Biochemist: What is the target, and where does the binder sit?

Structural biologist: It is YccS, an inner membrane protein of the efflux (PET) family from Enterobacteriaceae, possibly just one domain of it. The site is a mostly helical surface mixing nonpolar and polar side chains. All structures and effects here are computed, and none has been confirmed by experiment.

Biochemist: The target sequence is: MFARRDAYNRDAELASVVSNLSTEPRADGAQRETAFRLLCLNHTFTSYISALGAHREKLSTPDILALLDDAVCYVDDALHHTPADEHRVQKSLTSLQSRIQHLEPRADSKEPLVLQQIGLLLALLPEICRLQQRVHAQTE

The starting design, a 70-residue minibinder, is: MSIEEKFKKLGKKNYKYLEVAKPYLIEIKKIMSSDGDGDGDEKAEKYKKKIKKVFKELMKDIIEILKEED

Predicted starting complex, target first:
């Protein structure tokens, strides 16, 4: 029930934006595509954060709590890094994704879903940052 | 206003959106790791409302860019 309802709400909002774009001519497809994709990714990013907060069960596994702390640090790092830091930030993401794959969550809890959601949240950031940099570069 | 100027405004506003999303995630993390106070729920809801407001402003700006004629 909840998973179907959540997917429906996201699909309905995205479908509305896609429908508006489909019916209107475009003068600059690359800029409009960048703006649209950034809107969709921002919405998805916020939705994944909200989904993490929807779990009422508190986390107790130390390694998962540490992952969550490091994930927050990575989000901050990714949003504020310079091009000189790009390789370091990308290595941090790869390390976090490897940790997610090797952690063993408690199967009778929400920890497996939390790990999956953290992984999905982190995976959005490279594209969000790439699109943000593209939008920023057009100001020069 | 030109499409380039609208795109500049979009870039600044999107950065503002991402800066609100970070403290929202921080408050959600505190709730999930819980040192056990109810203050976290109020803070998370405050940031969630602020994110929704900035998102609506972003959507308006993006719709204007998408409607822009040649």

Each step modifies the current lead, initially this design. What does aspartate in place of binder Asn14 do?

Structural biologist: Asn14 lies in the first helix, touching target Leu38 and hydrogen bonding to target Asn42 and Gln132. The variant ranks far lower, and its placement becomes uncertain. Aspartate probably fails to suit because it cannot donate hydrogen bonds and brings charge into a sheltered spot.

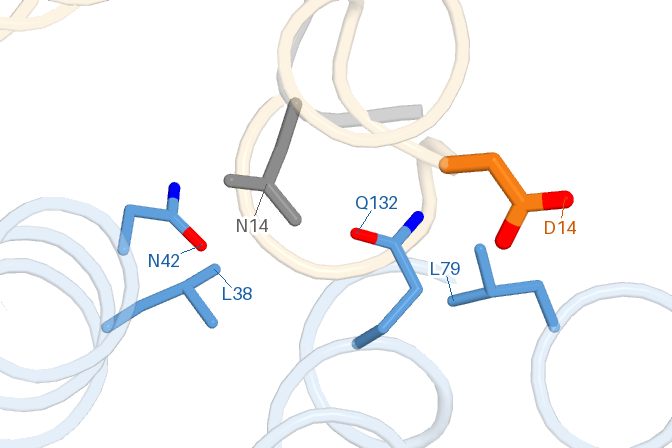
Aspartate in place of Asn14, overlaid on the earlier pose near target Leu38, Asn42 and Gln132, with the old side chain gray, the new orange and target residues blue. Each close-up shows one of several predicted models, with close polar atoms joined by dashes; some don't hold up in repeat predictions, and the text doesn't count them.

Biochemist: And alanine in place of Ser34?

Structural biologist: This binder loop residue rests against target Lys58. The ranking is essentially unchanged. Alanine keeps that contact, suggesting the hydroxyl adds little.

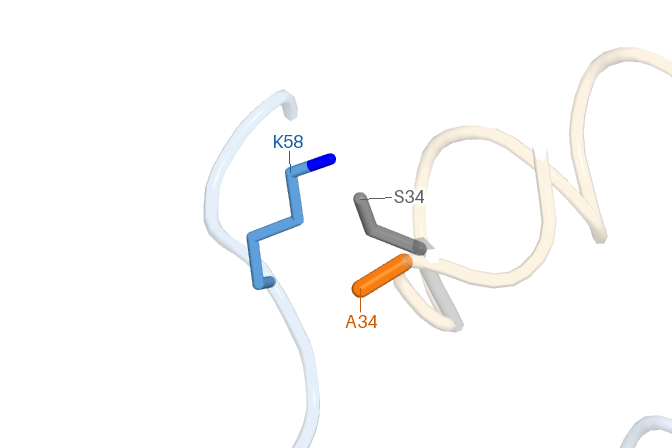
Alanine in place of Ser34, beside target Lys58.

Biochemist: What about leucine in place of Phe55?

Structural biologist: From the second helix, Phe55 meets target Leu39 and His43. Predicted binding stays about the same. Leucine touches target Asn42, His43 and Thr46, so a smaller nonpolar group seems adequate.

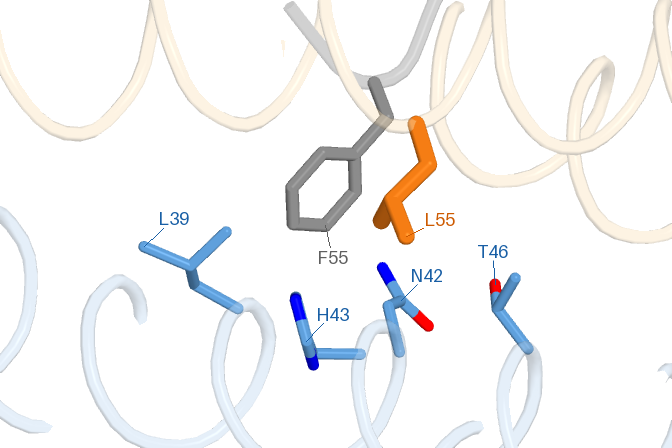
Leucine in place of Phe55, with target Leu39, Asn42, His43 and Thr46.

Biochemist: Glutamate in place of Leu10?

Structural biologist: Leu10, in the first helix, lies against target Ala35. This design ranks far lower and has no reliable docked position. The likely cost is burying a carboxylate against a methyl group that cannot compensate it.

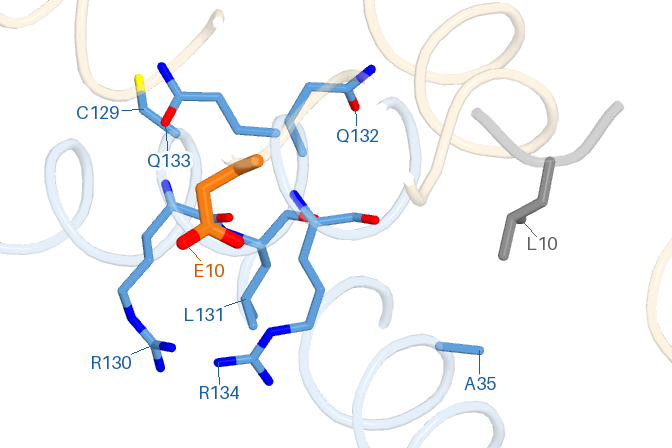
Glutamate in place of Leu10, overlaid on the earlier pose near target Ala35 and Gln132.

Biochemist: How does glutamine in place of Lys8 fare?

Structural biologist: Lys8, early in the same helix, touches target Thr139. The design ranks about level. Glutamine reaches the same threonine, so the charge appears dispensable.

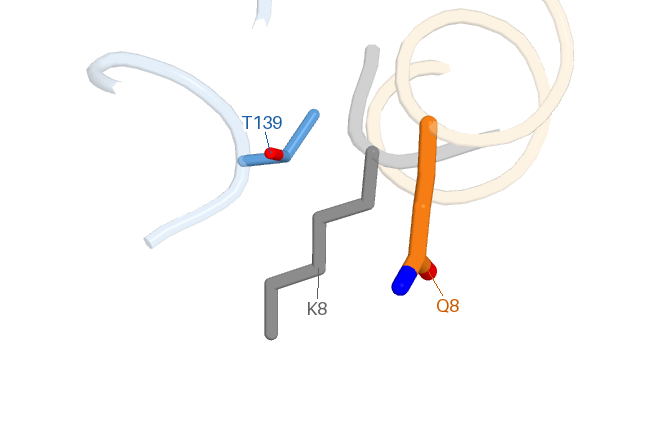
Glutamine in place of Lys8, beside target Thr139.

Biochemist: And proline in place of Lys67?

Structural biologist: Lys67 ends the second helix and contacts target Glu24. There is no appreciable change in rank. Proline meets target Arg32 instead, and probably has little helix left to disrupt. The starting design remains the current lead.

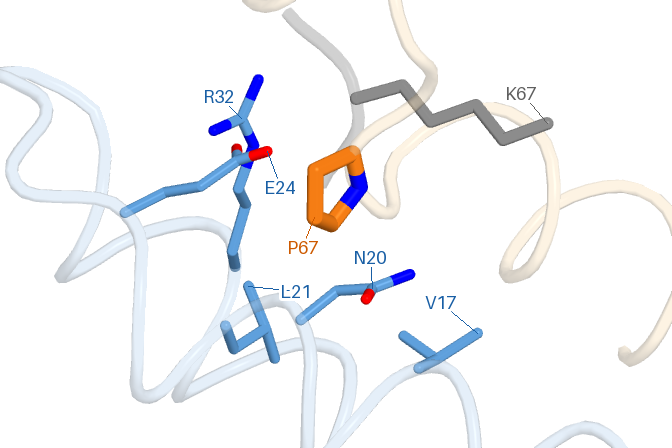
Proline in place of Lys67, near target Glu24 and Arg32.

Biochemist: What happens with tyrosine in place of Phe7?

Structural biologist: This first-helix ring sits among target Gln31, Thr34, Val135 and Gln138. The variant is predicted to bind more tightly and becomes the current lead. Tyrosine touches target Gln31 and Ala35 and hydrogen bonds to the backbone of target Arg32, so the hydroxyl plausibly adds a polar anchor.

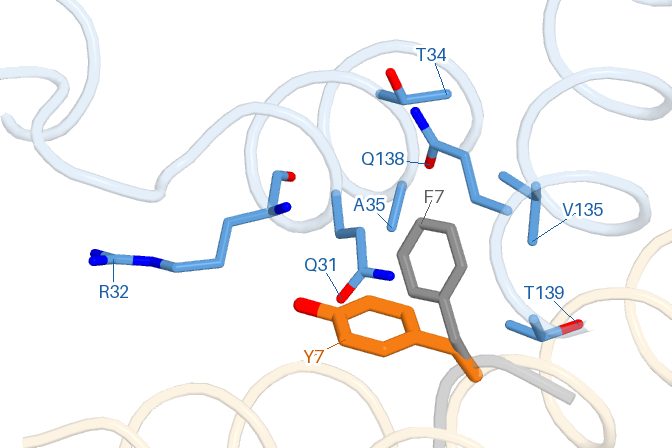
Tyrosine in place of Phe7, with target Gln31, Arg32, Ala35 and Val135.

Biochemist: What about isoleucine in place of Asp41 together with valine in place of Ile62?

Structural biologist: Both are in the second helix. Asp41 forms a salt bridge with target Arg56, while Ile62 touches target Ala35, Phe36 and Leu39. The pair ranks far higher, and both are carried forward. Ile41 lies against target Arg56, and Val62 keeps target Ala35 and Leu39. Nonpolar contact along the arginine or an easier fit for valine could help, but neither replacement can be credited alone.

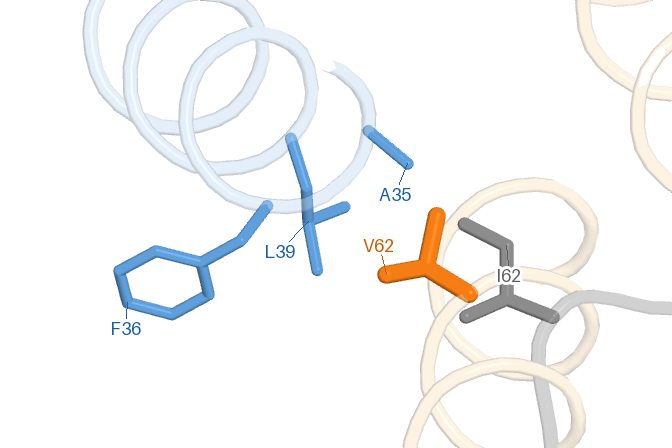
Valine in place of Ile62, with target Ala35, Phe36 and Leu39.

Biochemist: Lysine in place of Ile26?

Structural biologist: Ile26, in the first helix, contacts target Val72. Tighter binding is predicted, making this the current lead. Lysine retains the contact, and binder Tyr15 and Glu19 now reach target Leu79. A positive charge may suit the acidic surroundings, though it forms no salt bridge of its own.

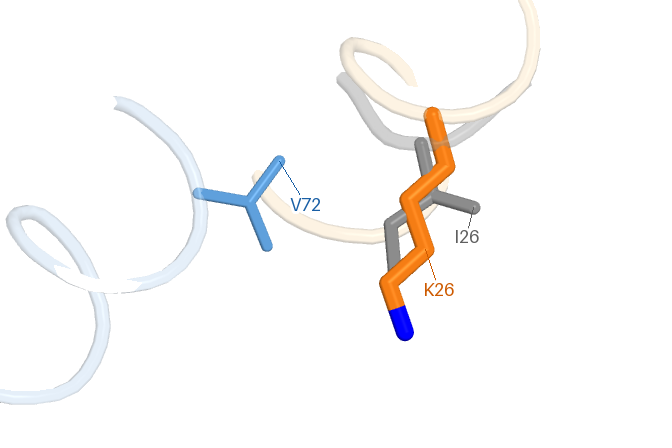
Lysine in place of Ile26, beside target Val72.

Biochemist: And tyrosine in place of Met32?

Structural biologist: Met32 closes the first helix, nestling among target His55, Leu59 and Val114, with a backbone hydrogen bond to that leucine. The design ranks far lower. Tyrosine keeps these contacts, adds target Leu68 and hydrogen bonds to the backbone of target Leu52, but binder Tyr24 and Ile28 lose their packing against target Gly53. The rigid ring may push the helix out of position.

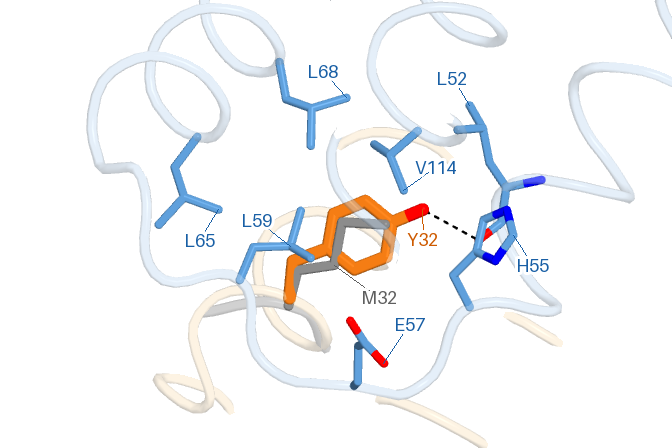
Tyrosine in place of Met32, among target Leu52, His55, Leu59, Leu68 and Val114.

Biochemist: What does arginine in place of Ala21 do?

Structural biologist: Ala21 faces target Phe45 from the middle of the first helix. The variant is predicted to bind much more weakly. Arginine hydrogen bonds to target Asn42 and Thr46 and reaches target Ile49, while binder Tyr17 loses target Phe45. Crowding and buried charge probably outweigh the new bonds.

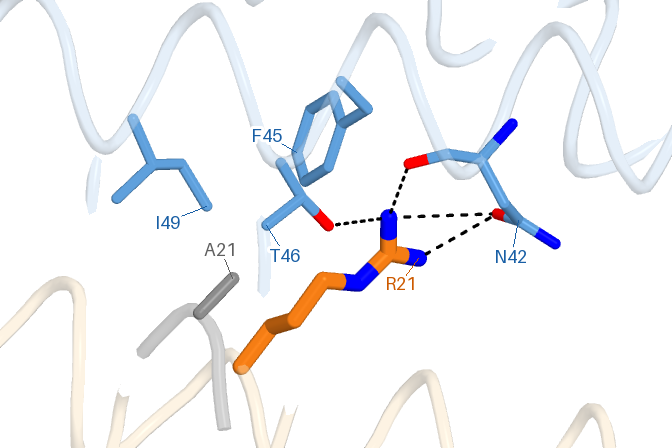
Arginine in place of Ala21, with target Asn42, Phe45, Thr46 and Ile49.

Biochemist: Valine in place of Ile63?

Structural biologist: Ile63, in the second helix, touches target Glu13 and Leu14. The rank falls sharply. Valine meets target Val17 instead, and binder Lys67 loses its salt bridge to target Glu13. The shorter side chain may let this end of the helix slip.

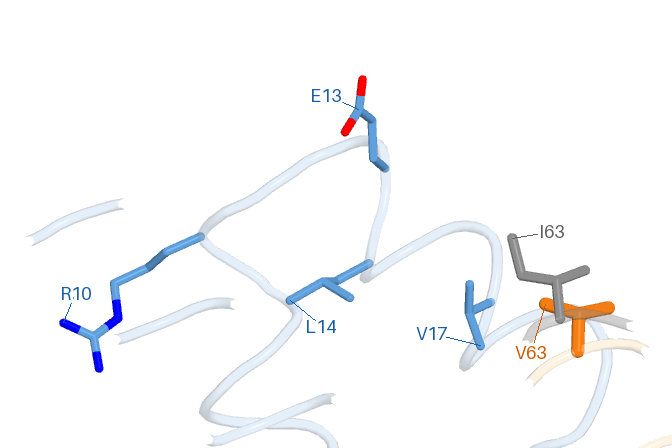
Valine in place of Ile63, near target Glu13, Leu14 and Val17.

Biochemist: How about leucine in place of Ile31?

Structural biologist: Late in the first helix, Ile31 lies against target Arg56. Much weaker binding is predicted. Leucine loses the arginine and only grazes target Lys58, which suggests that branching matters even at equal size.

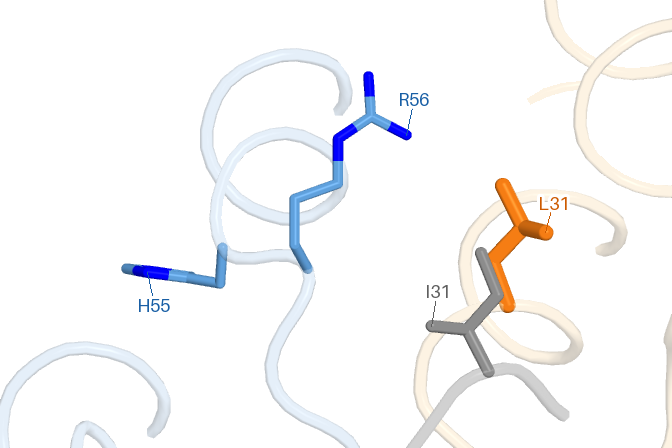
Leucine in place of Ile31, near target His55 and Arg56.

Biochemist: And arginine in place of Lys29, with threonine in place of Ser34?

Structural biologist: First-helix Lys29 runs along target Leu65 and Leu68 and forms a salt bridge with target Asp69. Ser34, in the loop, brushes target Lys58. Together the replacements rank lower. Arginine keeps the bridge but loses target Leu65, while threonine sits much as serine does. The broader arginine may fit less well, though the effects cannot be separated.

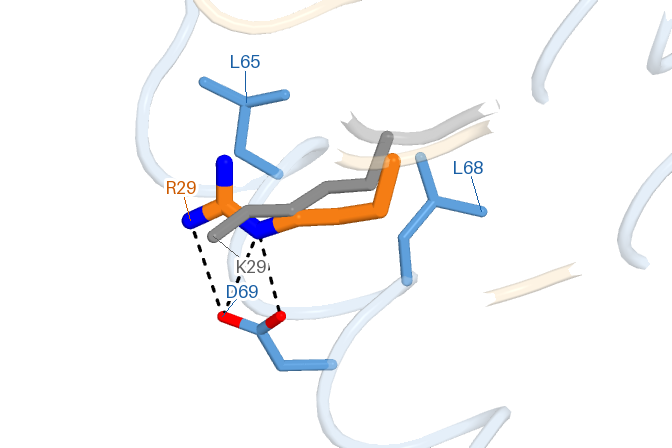
Arginine in place of Lys29, with target Leu65, Leu68 and Asp69.

Biochemist: What about aspartate in place of Lys29?

Structural biologist: The current lead still has lysine spanning those leucines to target Asp69. This variant ranks far lower, with no dependable model of the complex. Aspartate would likely repel target Asp69, and it is too short to cover the leucines.

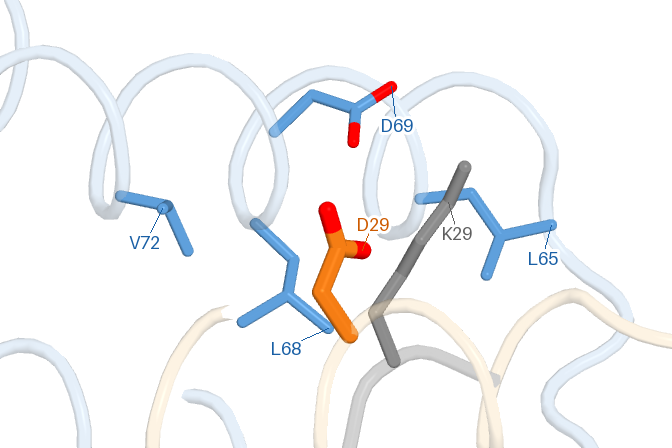
Aspartate in place of Lys29, near target Leu65, Leu68, Asp69 and Val72.

Biochemist: Serine in place of Gly11?

Structural biologist: Gly11, in the first helix, makes only glancing contact with target Gln132, Val135 and His136. Predicted binding is about equal, so the current lead stays. Serine hydrogen bonds to target Gln132, but binder Tyr15 loses target His80, perhaps cancelling the gain.

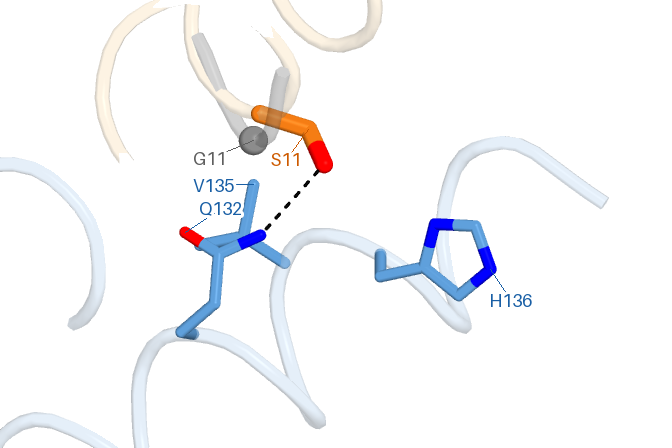
Serine in place of Gly11, with target Gln132, Val135 and His136.

Biochemist: And asparagine in place of Glu68?

Structural biologist: In the binder's tail, Glu68 makes a backbone hydrogen bond with target Arg26. The design ranks far lower. Asparagine keeps that bond, so local contacts do not explain the drop. Losing negative charge near the target's arginines is one possibility.

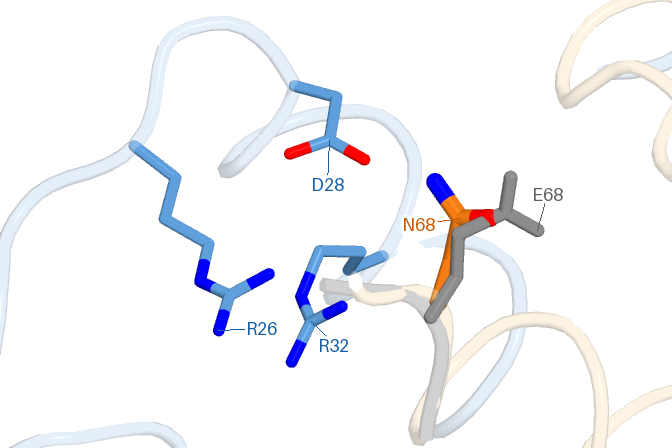
Asparagine in place of Glu68, near target Arg26, Asp28 and Arg32.

Biochemist: What does isoleucine in place of Leu18 do?

Structural biologist: Leu18 extends from the first helix to target Phe45 and Leu79. The variant is predicted to bind far more weakly. Isoleucine keeps both and adds target Leu125 and Ile128, so the contacts offer no clear explanation. Branching next to the backbone may strain the helix.

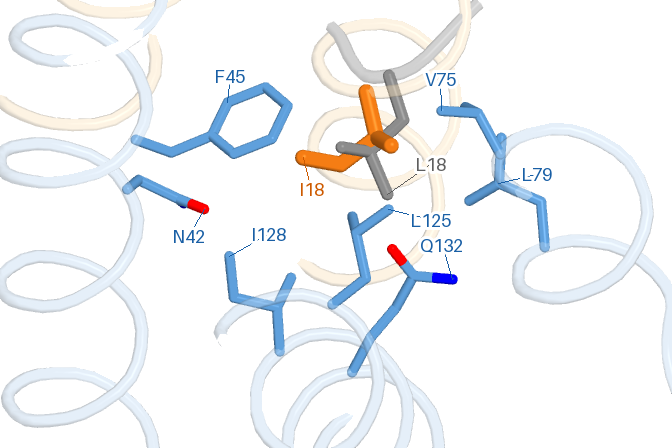
Isoleucine in place of Leu18, among target Phe45, Leu79, Leu125 and Ile128.

Biochemist: Which design is best overall?

Structural biologist: The one carrying Tyr7, Lys26, Ile41 and Val62. It ranks far higher than the start, and its interface is predicted with confidence.

Its sequence is: MSIEEKYKKLGKKNYKYLEVAKPYLKEIKKIMSSDGDGDGIEKAEKYKKKIKKVFKELMKDVIEILKEED

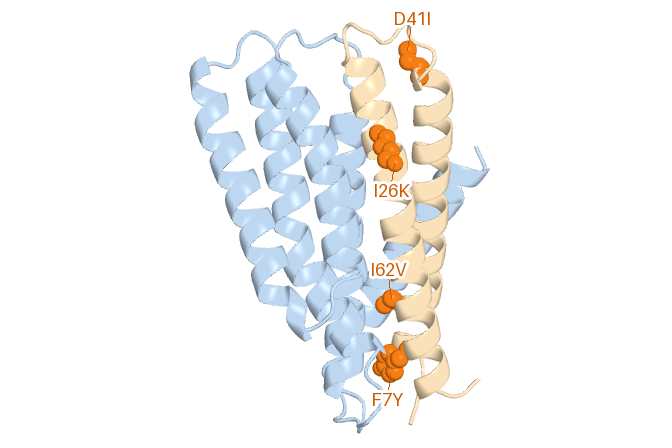
The final complex, with the target pale blue, the binder pale orange and side chains that differ from the start as orange spheres.

Biochemist: So what does this target want from a binder?

Structural biologist: The predictions favor a closely fitted first helix with nonpolar side chains of particular shapes: Leu10 at target Ala35, Leu18 and a small Ala21 at target Phe45, Ile31 at target Arg56, and flexible Met32 by target Leu59. Its preferred polar groups are Tyr7 bonding to the backbone of target Arg32, neutral Asn14 between target Asn42 and Gln132, Lys29 opposite target Asp69, and Lys26 by target Val72.

Further along the binder, they favor Ile41 and Val62 as a pair, Ile63 against target Leu14, and Glu68 in the tail. Binder positions 8, 11, 34, 55 and 67 each tolerate an alternative.

They disfavor acids at binder positions 10, 14 and 29, bulky replacements at 21 and 32, shortening at 63, and exchanging leucine and isoleucine at 18 or 31. Extra contacts alone do not ensure tighter predicted binding.